# Nanobody design against a Vibrio GreA/GreB domain protein

The target is a transcription elongation factor GreA/GreB C-terminal domain-containing protein from Vibrio.

Target sequence: MIVDMNKSQLKEEIVSMLQQQHNITLDAVNQAVASATDKETIPEHKYDTLALEAAYLAHGQAMRVTESEERIRQFLALDLPQNPDQVTLGCLVALRDENASLHWFFVSPVSGGLKVNWQGLSIILVTFQSPLGKALRGKELGDDVEYLVGNETKYYQVETIF

Starting nanobody, numbered sequentially rather than by an antibody scheme: QVKLEESGGGSVQAGGSLRLSCAASGHISSIQSAGWFRQVPGKEREGVARILIYDGRTWYADSVRDRFTISQDNAKNTVYLQMNSLKLEDTAIYYCTLRQRTPNGSEPGDRVWGQGTQVTVSS

Predicted complex (target, then binder):
Amino acid sequence: MIVDMNKSQLKEEIVSMLQQQHNITLDAVNQAVASATDKETIPEHKYDTLALEAAYLAHGQAMRVTESEERIRQFLALDLPQNPDQVTLGCLVALRDENASLHWFFVSPVSGGLKVNWQGLSIILVTFQSPLGKALRGKELGDDVEYLVGNETKYYQVETIF
Amino acid sequence: QVKLEESGGGSVQAGGSLRLSCAASGHISSIQSAGWFRQVPGKEREGVARILIYDGRTWYADSVRDRFTISQDNAKNTVYLQMNSLKLEDTAIYYCTLRQRTPNGSEPGDRVWGQGTQVTVSS
Repeated sequence: MIVDMNKSQLKEEIVSMLQQQHNITLDAVNQAVASATDKETIPEHKYDTLALEAAYLAHGQAMRVTESEERIRQFLALDLPQNPDQVTLGCLVALRDENASLHWFFVSPVSGGLKVNWQGLSIILVTFQSPLGKALRGKELGDDVEYLVGNETKYYQVETIF
Repeated sequence: QVKLEESGGGSVQAGGSLRLSCAASGHISSIQSAGWFRQVPGKEREGVARILIYDGRTWYADSVRDRFTISQDNAKNTVYLQMNSLKLEDTAIYYCTLRQRTPNGSEPGDRVWGQGTQVTVSS
């Protein structure tokens, strides 16, 4: 089936997007480090507070870089099921809503909510920890899917699983 | 309650054919899908073939594609698995299964299972 080759290309596109987000995080770290290491010798210890706050911010941004790297590593390690019979990690799933419109989701270990435009499809990453992901876990072709968004129940039917 | 009765299993030489049948009886309101799983002792049950009753779409495991054909006879509430070009690795207990459609959707646990029928392929 052609979808198998295309899922590898989709994975590459998602990796590219994660790398782009990582680069944005790296830029933020570089700015925070520059602020923390700026040569501002202030004799009053209250002005040392600004340097400490900048160092704390730089530390927080460095942790975000590490988290971004881990997300990329987890995603790269993802095995893409070739012929899935149920919704598991690495599946590309089409859900049909009550208006017969199709919604495309990629089941990912990380980065839920990320939107990818690929081959004319608008695909949203979903994790099994999200309300929709919990409702999707283990679903089979033709199954109904229900979950709450606020006070409203959303309803889909599984149209296809790649 | 719905009850599934499997038949058609047995022993066959490699390259041969068998046809499994699965007849559903009892209180049947709506069948969403039906299919076959198989299990080799000591291993997890694996999907073999599935058919969506309302639109006829099928799914096959890669290991059986082009050799096995699932089909239905809705008048008899029966699903068939035609197994051709059988191989030694097809030896397993084959389980019929079905999912009923409910007004609120289907859950993974809404599946009904048959008792299993042994298929043995020898050289």

Every structure and outcome here is a computed prediction, and nothing has been measured.

## Step 1: R57D

Would ordering R57D give me a better binder than the starting design?

Prediction: No, a far worse binder. In the binder's CDR2, R57 hydrogen-bonds to the backbone of target E159. With aspartate, no reliable binding pose emerges, plausibly because it cannot donate that bond and brings negative charge toward an acidic residue. The starting design remains the running best.

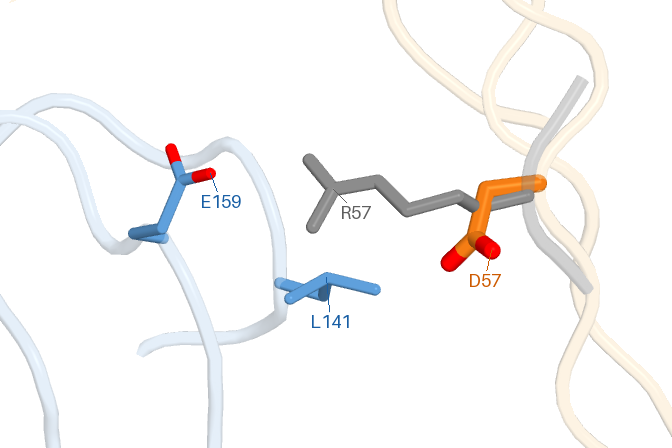
R57D laid onto the earlier pose, with the old side chain gray, the new one orange, and target L141 and E159 blue. In every panel, a dashed line is a polar contact in that particular model; the text counts only contacts that most of the models share.

## Step 2: R99K

Does the R99K variant gain or lose affinity for the target?

Prediction: It gains modelled affinity. Both side chains at this CDR3 position form salt bridges with target E140 and D143, but arginine rests against E140 and lysine against D143. Binder L52 also gains contact with target G142. The slimmer cation may fit this acidic pair better. R99K joins the running best.

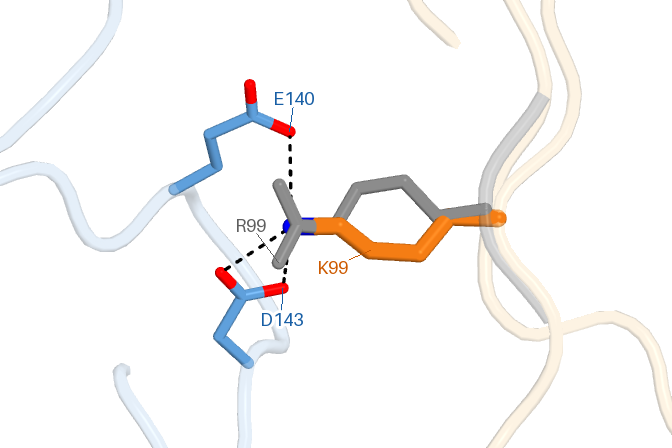
R99K beside target E140 and D143.

## Step 3: G105N

Does G105N affect how the binder binds the target?

Prediction: It doesn't appear to. The backbone of CDR3 residue G105 hydrogen-bonds to target K139 and E146, whereas asparagine only grazes target D144. Those bonds therefore seem dispensable. The running best keeps glycine.

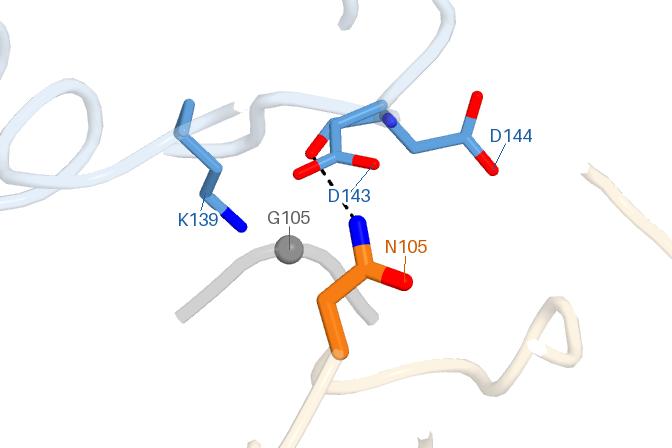
G105N near target K139, D143 and D144, with the old binder laid onto the new pose.

## Step 4: Q32V and R50K

How do Q32V and R50K alter the way the binder recognises the target?

Prediction: Recognition improves. In CDR1, Q32 hydrogen-bonds to target D143 and the G142 backbone, while valine simply lies against G142. In CDR2, K50 keeps arginine's salt bridges with target D85 and E140, loses its hydrogen bond to the D85 backbone, and shifts its packing from E140 to D85. Binder W59 gains a bond to the target N83 backbone. This step cannot separate the two replacements, and both are carried forward.

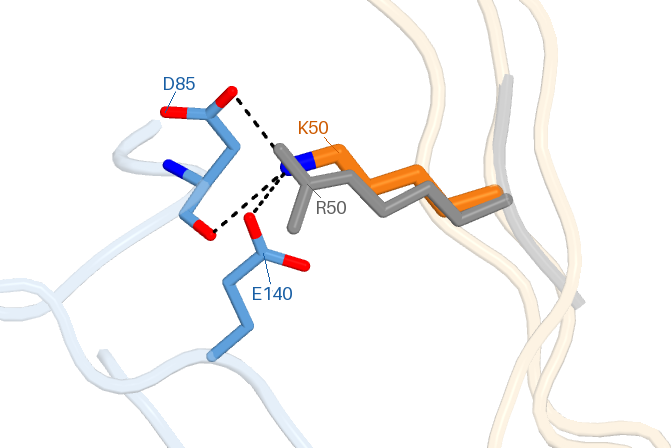
R50K with target D85 and E140.

## Step 5: S106N

Would S106N give me a better binder than I have now?

Prediction: No, an equivalent binder. CDR3 residue S106 touches target D143 and bonds through its backbone to target K139. Asparagine leans on target E146 instead, and binder R57 loses a salt bridge with target E159. The contacts don't explain why these losses are tolerated. Serine stays.

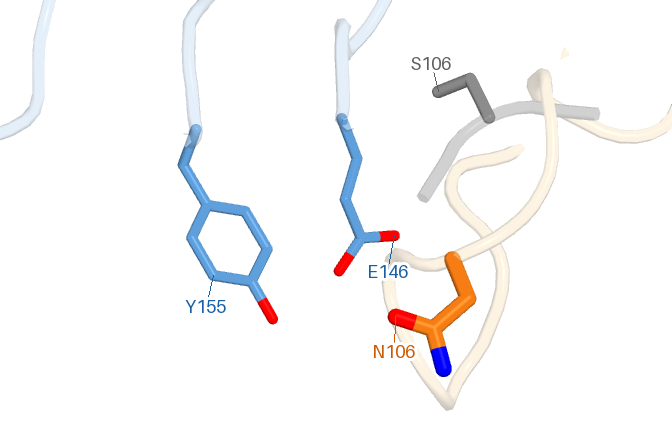
S106N near target E146 and Y155, with the old binder laid onto the new pose.

## Step 6: S106V and E107D

Does a variant with S106V and E107D gain or lose affinity?

Prediction: Neither; computed affinity is about the same. Valine gives up serine's hydrogen bond and packing, only brushing target K139 and D144. Next door in CDR3, E107 scarcely reaches K139, and the shorter aspartate makes no lasting contact. Neither replacement is kept.

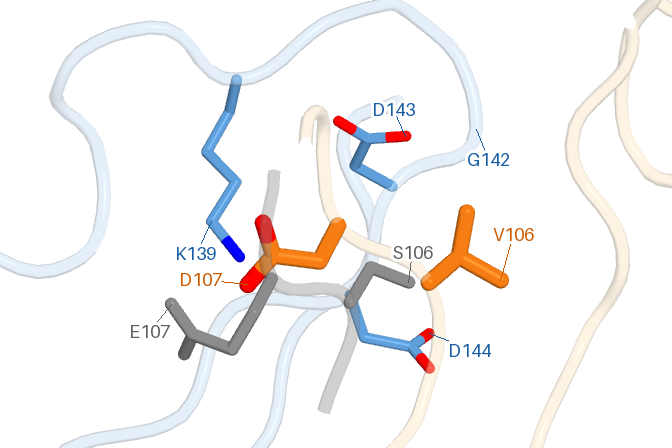
S106V and E107D with target K139, G142, D143 and D144.

## Step 7: V32L and L52K

Do V32L and L52K affect how the binder binds?

Prediction: They seem to: predicted binding weakens sharply. Binder V32 sits against target G142, and CDR2 residue L52 against target L141, but the variant cannot be placed with confidence. Extra bulk at 32, a charge facing the nonpolar L141, or both could be responsible. The running best is unchanged.

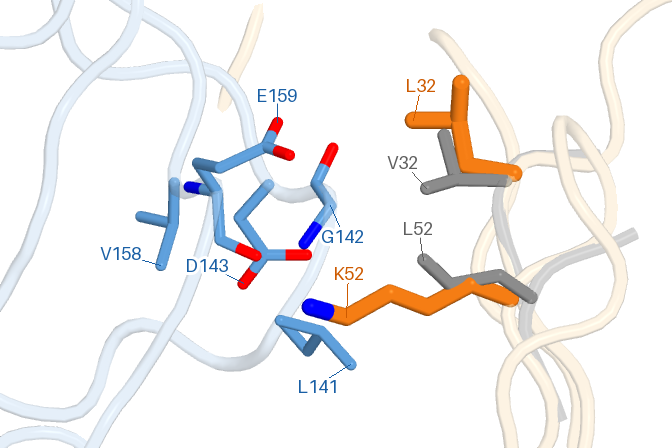
V32L and L52K laid onto the earlier pose, near target L141, G142, D143, V158 and E159.

## Step 8: L52V

How does L52V alter recognition of the target?

Prediction: Recognition improves. Leucine contacts target L141, whereas valine meets both L141 and G142. Binder R57 gains packing against target E159, and framework residue R65 gains a hydrogen bond to target N83. The smaller nonpolar side chain may let the surfaces settle closer together. L52V enters the running best.

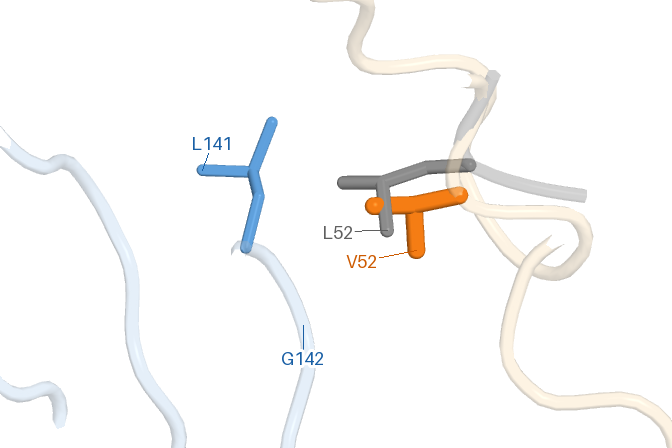
L52V beside target L141 and G142.

## Step 9: T58S and S106R

Would ordering T58S with S106R give me a better binder?

Prediction: No, a comparable one. In CDR2, threonine and serine at 58 both just skim target L141. Binder S106 now only grazes target K139 and D143, while arginine reaches target E146 and L148, and the backbone of binder G105 gains hydrogen bonds to E146. These added contacts bring no evident benefit, and both replacements are dropped.

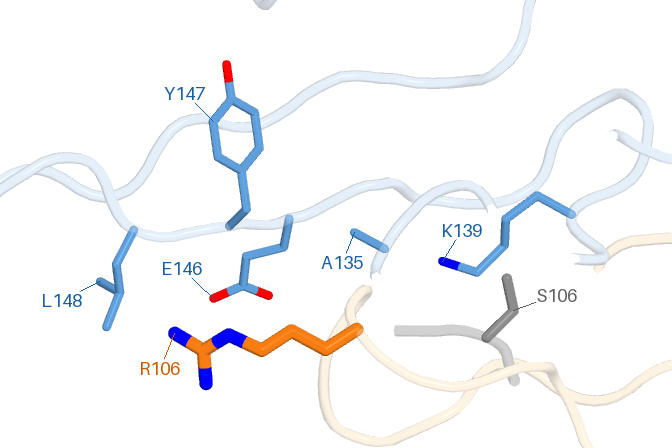
S106R near target K139, E146 and L148, with the old binder laid onto the new pose.

## Step 10: W59Y

Does the W59Y variant gain or lose affinity?

Prediction: It is expected to lose a great deal. CDR2 residue W59 lies across target N83, P84 and D85, hydrogen-bonding to the N83 side chain and the backbones of N83 and P84. Tyrosine yields no dependable pose, suggesting that this loop needs the broad indole ring and its particular donor geometry. Tryptophan stays.

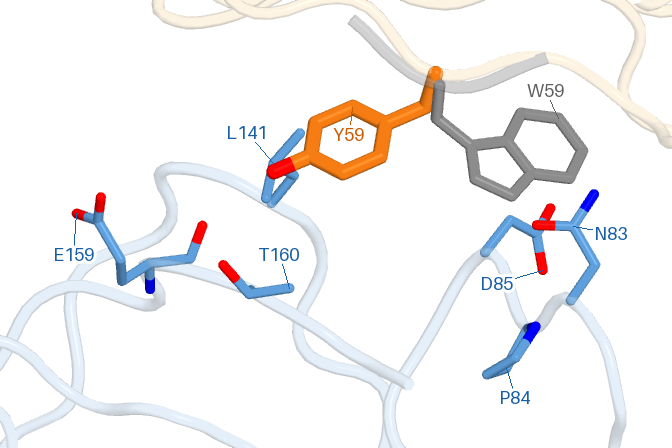
W59Y laid onto the earlier pose, with target residues including N83, P84 and D85.

## Step 11: K50R

Does K50R affect how the binder binds the target?

Prediction: Apparently not. Arginine keeps the salt bridges with target D85 and E140 and moves its packing from D85 to E140, while binder R65 loses its bond to target N83. Either cation seems to serve, which points to Q32V as the likelier source of the gain in step 4, although position 52 has changed since. The running best retains lysine.

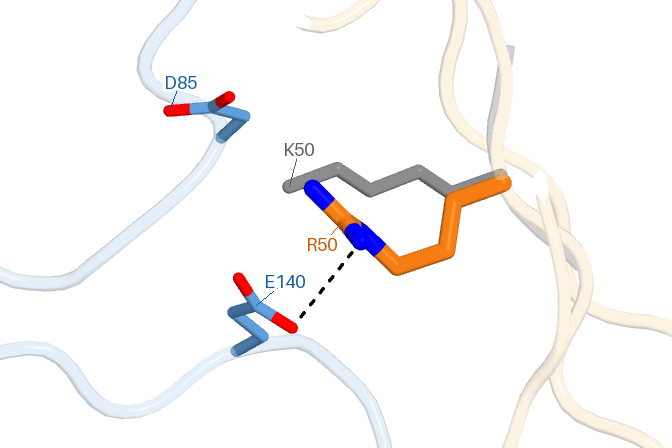
K50R with target D85 and E140.

## Step 12: T102S

How does T102S alter the way the binder recognises the target?

Prediction: Recognition is essentially unchanged. Neither side chain at this CDR3 position stays in touch with the target, which probably explains the tolerance. Elsewhere, the backbone of binder G105 gains bonds to target E146, and binder R65 loses its bond to target N83. Threonine is kept.

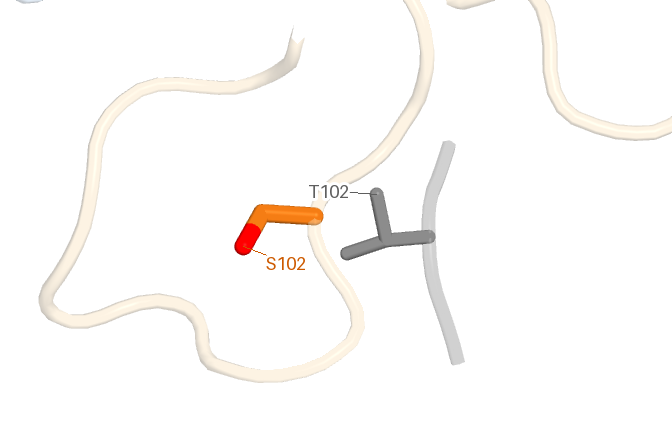
T102S, with no target residue close enough to draw.

## Step 13: K99H and S106Y

Would K99H with S106Y give me a better binder than I have now?

Prediction: No, a much worse binder. Binder K99 pairs with target E140 and D143, while S106 makes only glancing contact. The variant finds no convincing pose. Histidine, shorter and mostly uncharged, probably cannot maintain those salt bridges, but the bulky tyrosine may also contribute. Neither is carried forward.

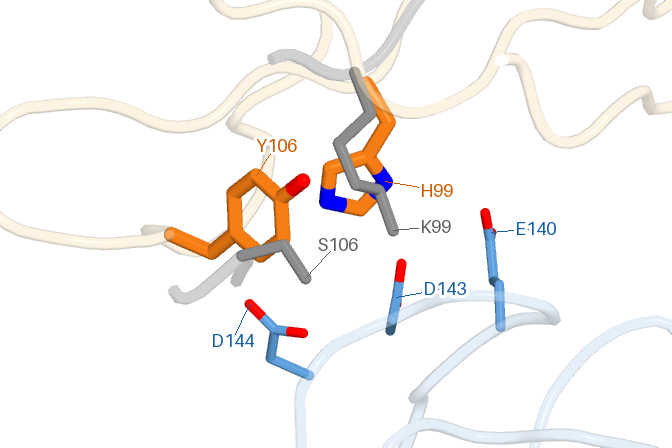
K99H and S106Y laid onto the earlier pose, near target E140, D143 and D144.

## Step 14: V32F

Does the V32F variant gain or lose affinity for the target?

Prediction: Modelled affinity falls steeply. Phenylalanine keeps valine's contact with target G142 and extends to D143, but binder V52 loses touch with G142. The large ring may prop the surfaces apart where valine allows a close approach. V32 remains.

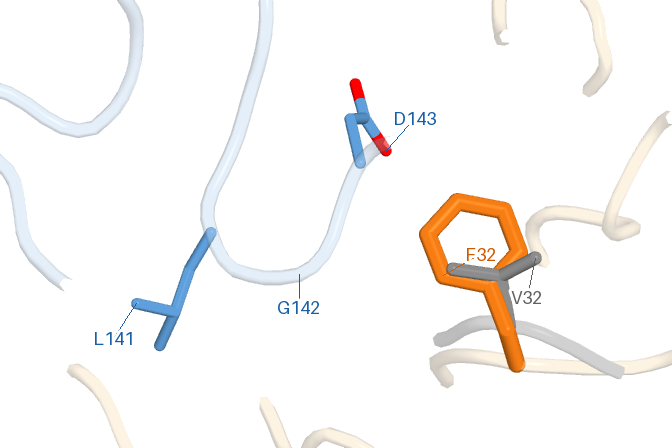
V32F beside target L141, G142 and D143.

## Step 15: V52I

Does V52I affect how the binder binds?

Prediction: It seems to: computed binding weakens greatly. Isoleucine still meets target L141 but no longer G142. Packing is also lost between binder K50 and target D85, and between binder W59 and target P84. Since leucine also trails valine, this site appears sensitive to even one extra carbon. The running best keeps V52.

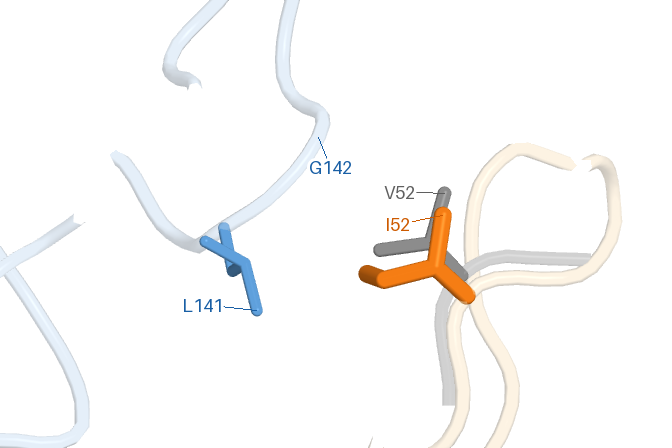
V52I beside target L141 and G142.

## Step 16: K50H and W59I

How do K50H and W59I alter recognition of the target?

Prediction: Recognition becomes far worse, and the binder adopts a different pose. Histidine at 50 holds no stable contact, forfeiting the salt bridges with target D85 and E140. Isoleucine at 59 touches only target N83, without tryptophan's hydrogen bonds or its reach to P84 and D85. Either loss could matter, and both replacements are discarded.

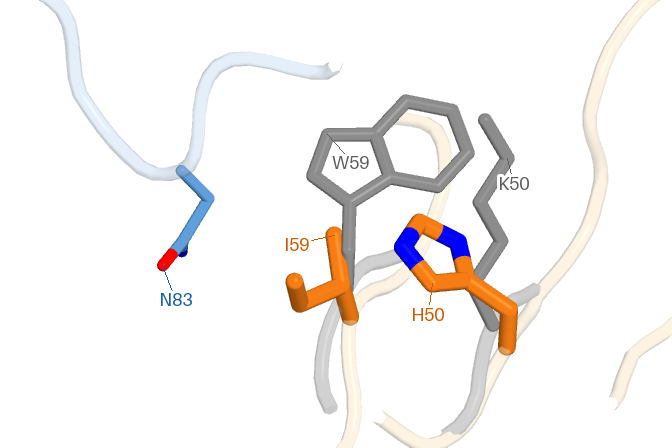
K50H and W59I with target N83, the old binder laid onto the new pose.

## Step 17: S106V

Would ordering S106V alone give me a better binder?

Prediction: No, a far worse one. Serine only brushes target K139 and D143, yet valine leaves the binder without a reliable pose. The contacts don't explain this. The same replacement is tolerated in step 6, alongside E107D and with leucine at 52, so its effect may depend on the surrounding sequence. Serine stays.

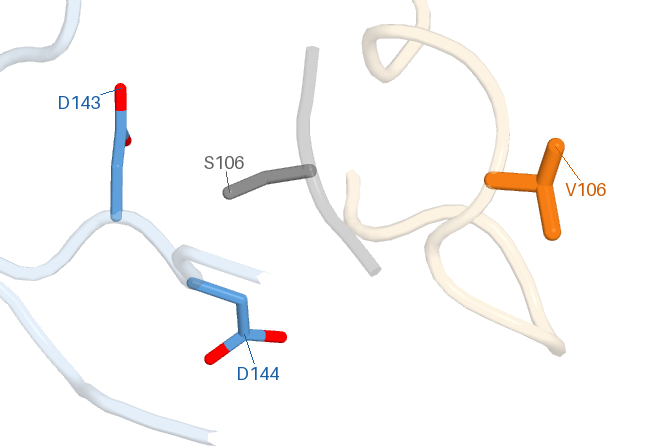
S106V laid onto the earlier pose, near target D143 and D144.

## The overall best design

The best design comes from step 8 and carries Q32V, R50K, L52V and R99K. It is predicted to be a far better binder than the start, with a confidently modelled interface.

Final sequence: QVKLEESGGGSVQAGGSLRLSCAASGHISSIVSAGWFRQVPGKEREGVAKIVIYDGRTWYADSVRDRFTISQDNAKNTVYLQMNSLKLEDTAIYYCTLKQRTPNGSEPGDRVWGQGTQVTVSS

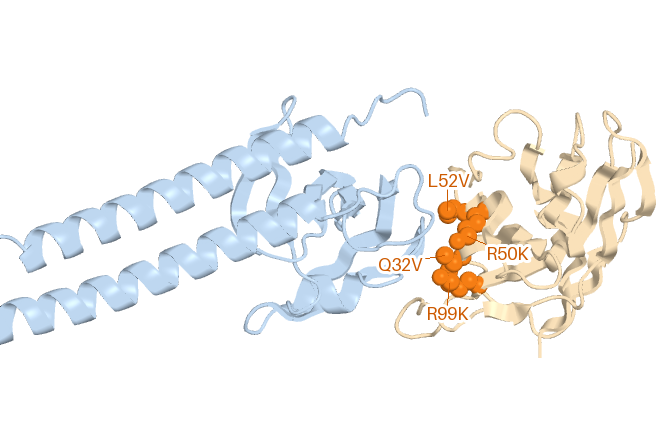
The whole final complex, with the target pale blue, the binder pale orange, and side chains that differ from the start as orange spheres.

## What this target wants from a binder

The predictions favor long, positively charged side chains facing the target's acidic residues. Binder position 50 bridges target D85 and E140 with either lysine or arginine, while position 99 prefers lysine for target E140 and D143. Binder R57 engages target E159 and the neighbouring backbone. Binder R101 and R111 pair with target D144 and E140 respectively, though no step tests them.

Against target L141 and G142, the predictions favor small nonpolar side chains, with valine at both binder positions 32 and 52. The target loop from N83 to D85 is best matched by binder W59, while framework residues Y60, D62 and R65 add hydrogen bonds to N83. Binder Y54 contributes another to target Q157.

The predictions argue against aspartate at binder position 57, phenylalanine at 32, side chains larger than valine at 52, and replacing W59. Histidine at 50 or 99 is suspect, though tested only alongside other replacements. Changes tried at binder positions 58, 102 and 105 to 107 bring no predicted gain, and S106V shows that even a lightly contacting position can carry risk.